Mutational analysis of a nanobody designed against a Lacticaseibacillus DUF2187 domain-containing protein

The starting design was a 125-residue nanobody (VHH), modelled with its CDR2 and the adjoining framework along a strand of the target, a DUF2187 domain-containing protein from Lacticaseibacillus. All structures and binding outcomes described here were computed, and none was measured.

Target sequence: MDAITRDAIVACAANGNMEHDFIGQVVKVYENSALVQILEHHADDRMNARELLHQVVISLRQMTVMTPGRPAEEEAAEALESVG

Starting nanobody: DVQLVESGGGLVQPGGSLRLSCAASGRTISSDTVGWFRQAPGKEREFVVAIDWDGETYDAVSLEGRFTISRDNAKNTVYLQINSLRPEDTAVYYCASAVRLSGVSTFLESDYDYWGQGTLVTVSS

Residues are numbered sequentially along each chain, not by an antibody scheme. Nanobody T57, D59 and V61 formed backbone hydrogen bonds with target A43, H41 and L39, respectively, and D59 made a salt bridge with target R46. Nanobody E56 and Y58 met target H42, and framework F47 rested on target E40. From CDR3, V104 and F107 flanked target I23, while L108 reached target M66. Each variant was compared with the parent sequence, the best design at that point. Mutations always refer to the nanobody.

D59N changed the CDR2 aspartate that lay against target H41 and paired with target R46. Predicted association was strongly disfavored relative to the parent sequence, and no reliable binding mode emerged. Asparagine is similar in size but neutral, so the loss of charge pairing was the likely cause.

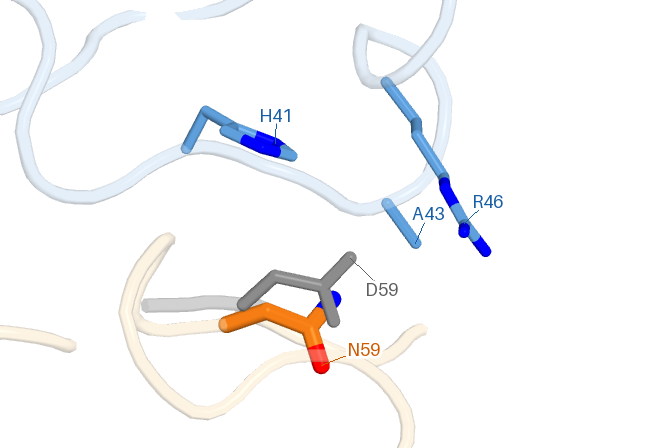
D59N near target H41, A43 and R46, with the old side chain in gray, the new one in orange and target residues in blue. Only one of the repeated predictions is pictured each time, with dashes for its possible hydrogen bonds; some don't hold up in repeat predictions, and the text doesn't count them.

S105T added a methyl group to a CDR3 serine that had no persistent contact with the target. This variant was predicted to lose much of its affinity and could not be placed with confidence. The contacts did not explain this, although a branched side chain might disturb the loop between V104 and F107.

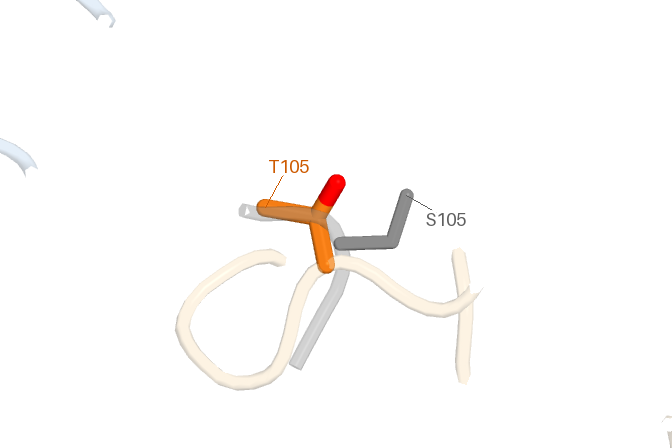
S105T overlaid on the parent pose, with no target residue close enough to be drawn.

E56D, D59Y and L108D together altered residues that touched target H42, the H41/R46 site and M66, respectively. In the model, the variant looked like a much worse binder than the parent sequence, and its position on the target was uncertain. A shorter reach to H42, a lost salt bridge and a charge beside nonpolar M66 could each have contributed.

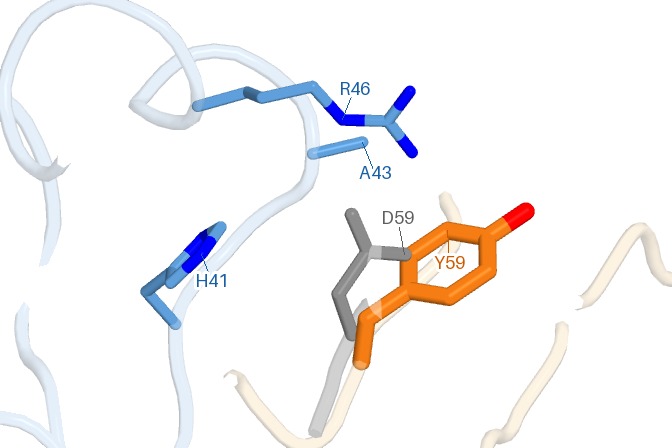
D59Y with target H41, A43 and R46.

T57L, Y58P and D59F replaced the CDR2 stretch running along target H41, H42 and A43. The complex was predicted to form far less readily, with no dependable arrangement of the chains. Proline may have distorted this hydrogen-bonded backbone, but the ring at 58 and the charge at 59 were lost at the same time.

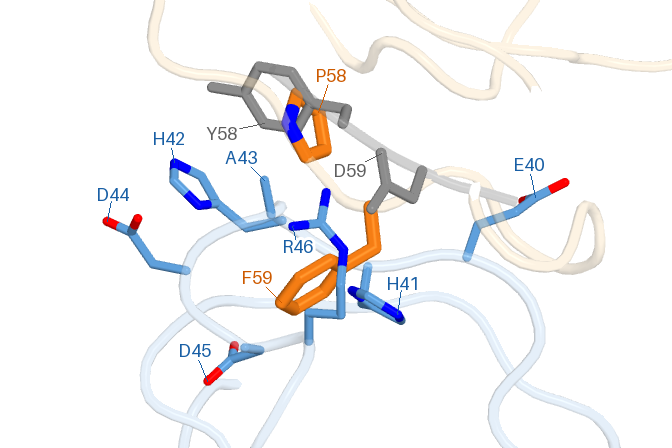
D59F and Y58P overlaid on the parent pose, beside target residues E40 through R46.

Y58W enlarged the ring against target H42, while F107L removed the ring contacting target I23, E40 and H41. Computed association was heavily disfavored, and the model did not settle on a pose. Crowding at one site or underfilling at the other was plausible, but the two could not be separated.

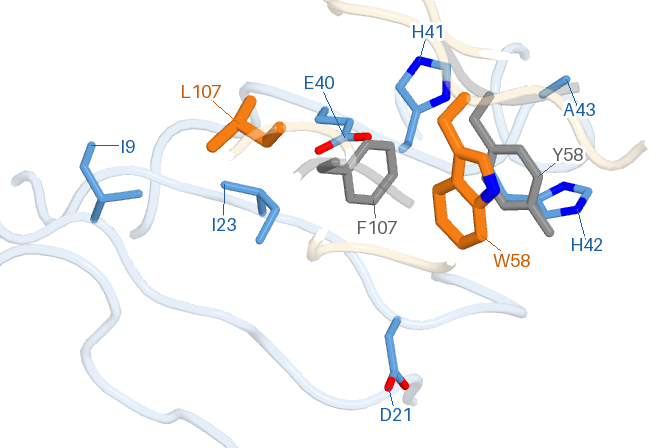
F107L and Y58W with target residues including I23, E40, H41 and H42.

D54K in CDR2 and D111G in CDR3 replaced aspartates that had no stable contact with the target. The variant was predicted to gain affinity and became the parent sequence. Neither new residue engaged the target, so direct contacts did not account for the gain. Because the target is acidic overall, a less negative nanobody may have experienced less long-range repulsion.

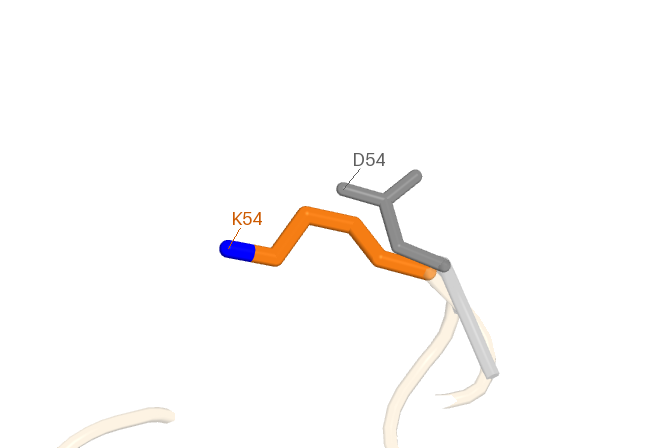
D54K, with no target residue near enough to be shown.

D59F removed the partner of target R46, and F107Y added a hydroxyl to the ring on target I23, E40 and H41. This variant looked like a worse binder in the prediction. F59 kept the backbone bond to target H41 and lay against H41, A43 and R46, while Y107 added hydrogen bonds to the target backbone at H41 and H42. These contacts may have helped preserve the pose, but apparently did not make up for the salt bridge.

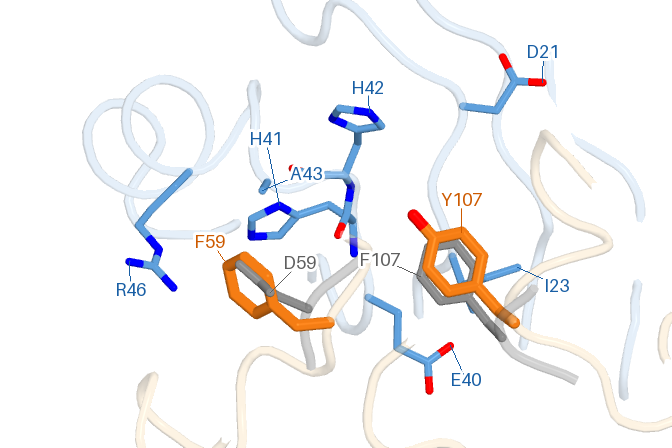
F107Y and D59F with target residues including I23, H41, H42 and R46.

T57Y, D59E and F107L changed the residue bonded to the backbone of target A43, the partner of target R46, and the ring on target I23, E40 and H41. With these mutations, the modelled complex formed less readily. Y57 retained its backbone bond, and E59 kept the salt bridge while touching target H41 and A43. L107 no longer reached H41, a possible source of the decline, although no mutation was isolated.

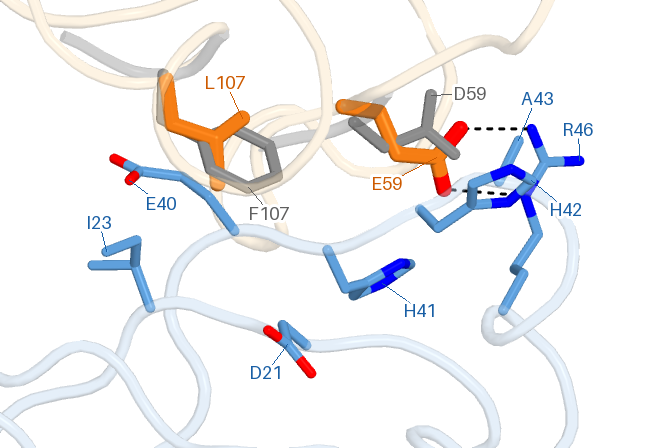
D59E and F107L with target residues including I23, H41, A43 and R46.

V99R, T106P and E109A altered CDR3 positions that made no lasting contact with the target. Predicted association was favored over the parent sequence, and all three were carried forward alongside D54K and D111G. The new residues also stayed off the target. A further shift toward positive charge or a stiffening of the loop by proline might have helped, but the contacts gave no explanation.

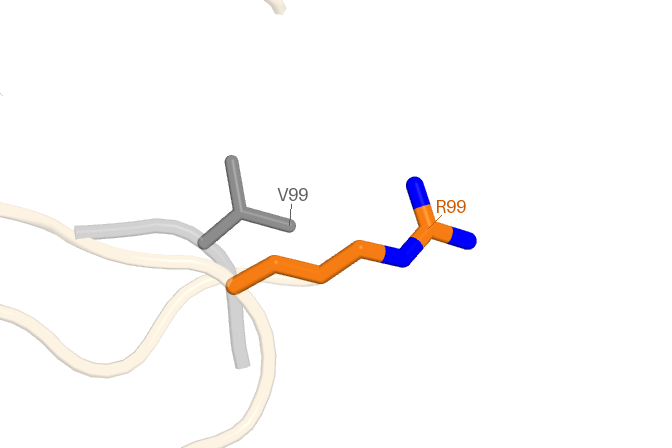
V99R, with no target residue within drawing range.

E56K reversed the charge of a residue that hydrogen-bonded to target H42 and lay near target D44. It came with G103N, at a glycine grazing target D21, and V104S, at a valine against target A11, D21, F22 and I23. A large loss of affinity was predicted, and no trustworthy pose was found. Any relief of repulsion from D44 was presumably outweighed by disruption at H42, reduced loop flexibility or the loss of nonpolar contact.

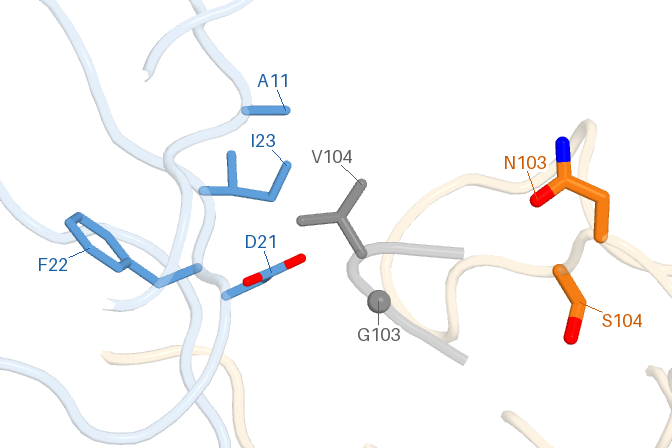
V104S and G103N overlaid on the parent pose, with target A11, D21, F22 and I23.

E56S, T57Y and Y58F changed the two residues on target H42 and the intervening one bonded to target A43. The modelled variant looked like a poorer binder than the parent sequence. Y57 and F58 preserved the earlier contacts, and D59 gained contact with target H41, but S56 only brushed H42. The missing hydrogen bond to H42 was a plausible cause, though a cost from the other mutations was not excluded.

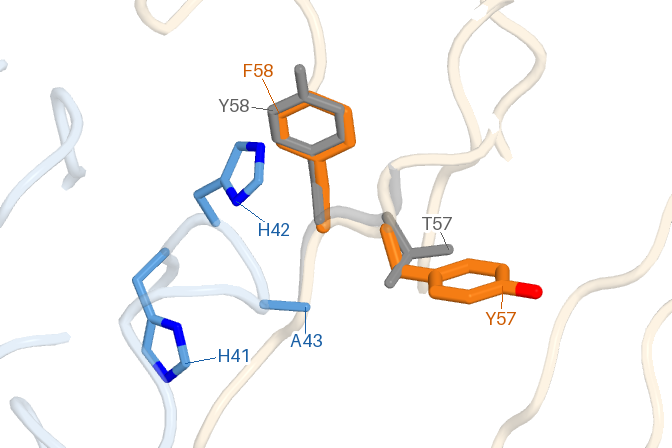
Y58F and T57Y with target H41, H42 and A43.

Y58M substituted a flexible chain for the ring against target H42. The complex was computed to form much less readily. M58 still touched H42, but nanobody E56 lost both its hydrogen bond and its packing with that histidine. This suggested that the tyrosine ring also helped organize the neighboring interaction.

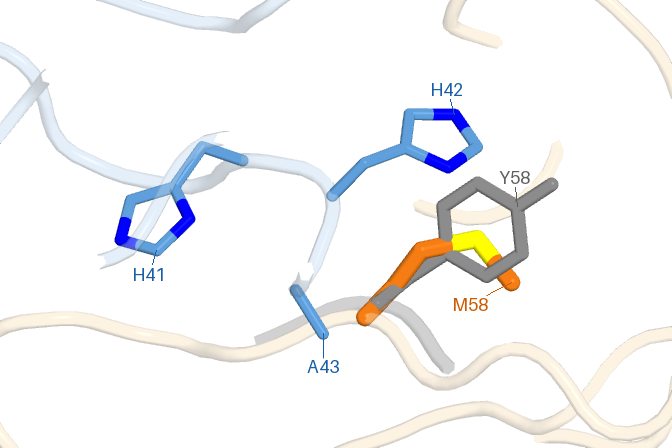
Y58M with target H41, H42 and A43.

Y58L placed a branched aliphatic residue at the same contact with target H42. Association was predicted to be strongly disfavored, and the binding mode was left unresolved. Together with the methionine result, this implied that hydrophobicity was insufficient and that a flat ring better suited the histidine.

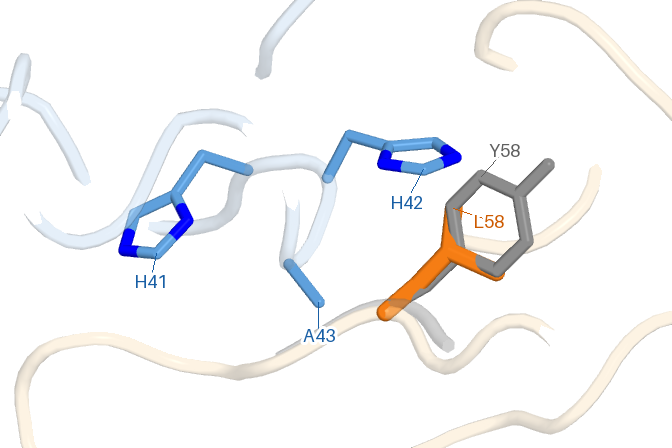
Y58L with target H41, H42 and A43.

Y58F removed the hydroxyl from the ring on target H42, and F107Y added one to the ring on target I23, E40 and H41. The variant was expected to keep about the affinity of the parent sequence and was not carried forward. Both rings held their contacts, and Y107 again hydrogen-bonded to the target backbone at H41 and H42. The rings seemed to matter more than the hydroxyls, although opposing effects could have cancelled.

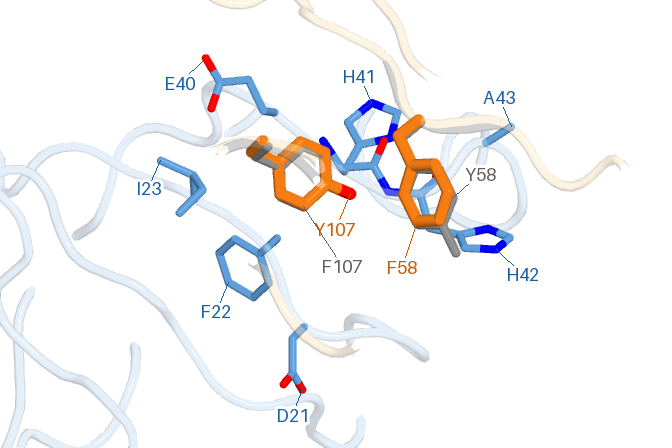
F107Y and Y58F with target residues including I23, E40, H41 and H42.

Y58W, D59I and L108S replaced side chains that met target H42, R46 and M66, respectively. By prediction, this variant looked like a far weaker binder, with no well-defined placement. It combined a bulkier ring, a lost salt bridge and a smaller, polar residue beside the methionine, any of which might have been responsible.

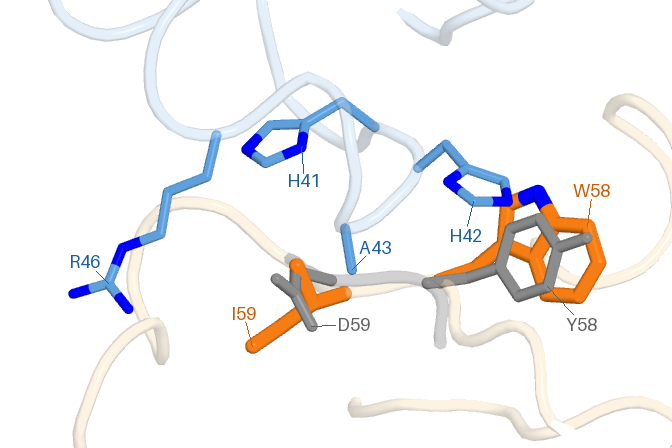
D59I and Y58W with target H41, H42, A43 and R46.

D59G removed the side chain from the residue bonded to target H41 and paired with target R46. The predicted complex formed far less readily. G59 retained the backbone hydrogen bond, but the salt bridge was gone. Backbone pairing alone therefore appeared insufficient, and glycine may also have loosened the segment.

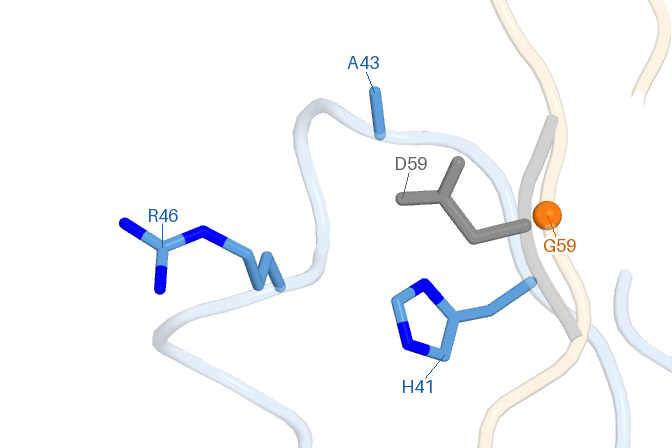
D59G with target H41, A43 and R46.

D59E lengthened the acidic partner of target R46 by one methylene group. Computed association was favored over the parent sequence, and the mutation was retained. E59 preserved the salt bridge and the backbone bond while adding side-chain contact with target H41 and A43, so it probably supplied both charge and a closer fit. This also suggested that the earlier decline with T57Y, D59E and F107L arose from the other two mutations, although the parent sequence had since changed.

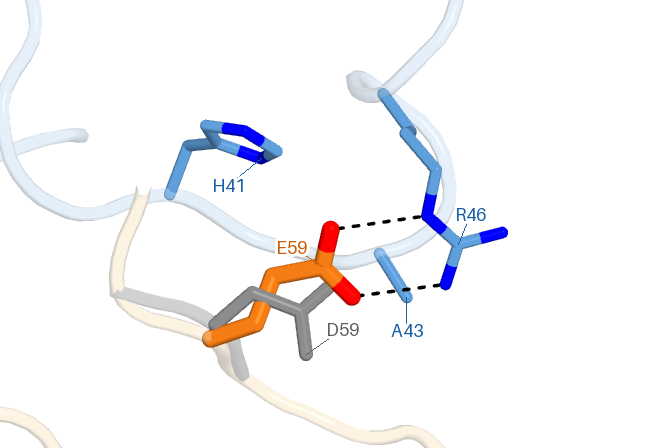
D59E with target H41, A43 and R46.

E56R replaced the glutamate bonded to target H42, and F107L replaced the ring on target I23, E40 and H41. The variant was predicted to lose substantial affinity and yielded no credible pose. As neither mutation was tested alone, the loss could have reflected a poor match of arginine to H42, the missing ring, or both.

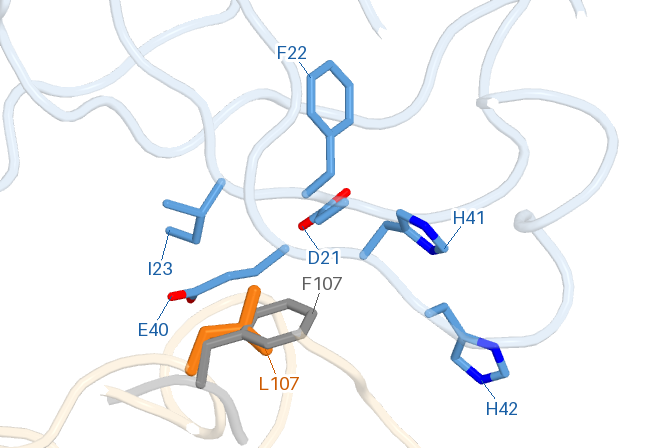
F107L with target residues including I23, E40, H41 and H42.

Y58F, G103L and F107A altered the ring on target H42, the glycine at the edge of target D21 and the ring beside target I23. The variant looked like a much worse binder in the model, and its orientation remained uncertain. Since F58 had been tolerated alongside Y107, the likelier causes were the space left by A107 or the added bulk at 103.

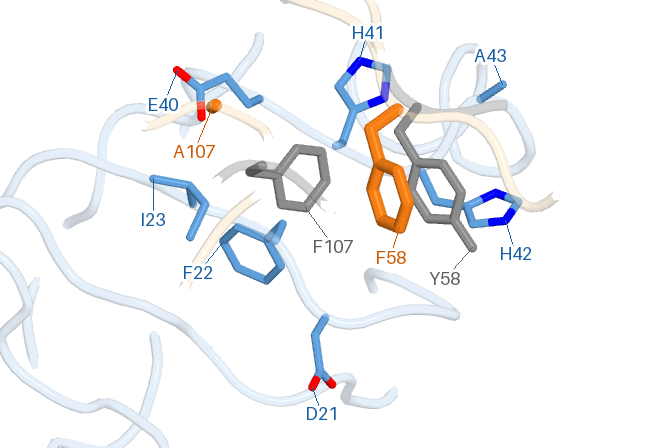
F107A and Y58F with target residues including I23, E40, H41 and H42.

The best design overall carried D54K, D59E, V99R, T106P, E109A and D111G. It had a confidently modelled interface and was predicted to bind far better than the starting design, although E59 was the only mutated residue in steady contact with the target.

Final nanobody: DVQLVESGGGLVQPGGSLRLSCAASGRTISSDTVGWFRQAPGKEREFVVAIDWKGETYEAVSLEGRFTISRDNAKNTVYLQINSLRPEDTAVYYCASARRLSGVSPFLASGYDYWGQGTLVTVSS

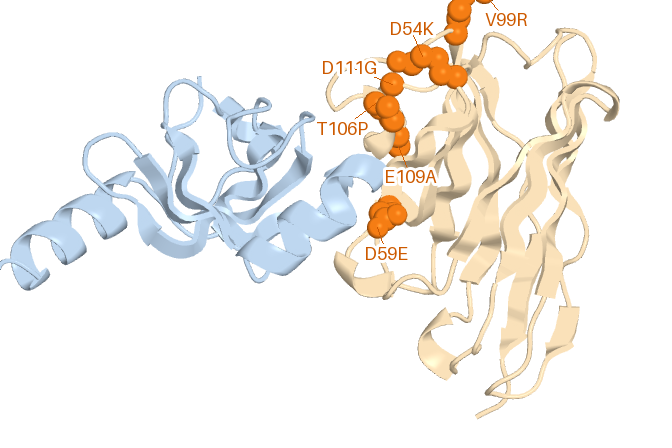
The final complex, with the target in pale blue, the nanobody in pale orange and side chains that differ from the start as orange spheres.

For this target, the predictions favored a binder that paired its backbone with target L39, H41 and A43 through positions 61, 59 and 57. Position 59 was best served by an acid facing target R46, with glutamate ahead of aspartate. Target H42 favored tyrosine at 58, or apparently phenylalanine, with glutamate at 56. Phenylalanine or tyrosine at 107 suited the surface formed by target I23, E40 and H41. Nonpolar V104 and L108 covered the target's A11/I23 patch and M66, but were changed only in combinations, and framework F47 and V61 were never varied.

The predictions argued against neutral residues at 59, methionine or leucine at 58, and threonine at 105. On the weaker evidence of combined mutations, they also disfavored tryptophan or proline at 58, replacement of E56, T57 or G103, nonaromatic residues at 107 and polar residues at 104 or 108. Outside the contact surface, they favored sets of mutations that made the nanobody less negative.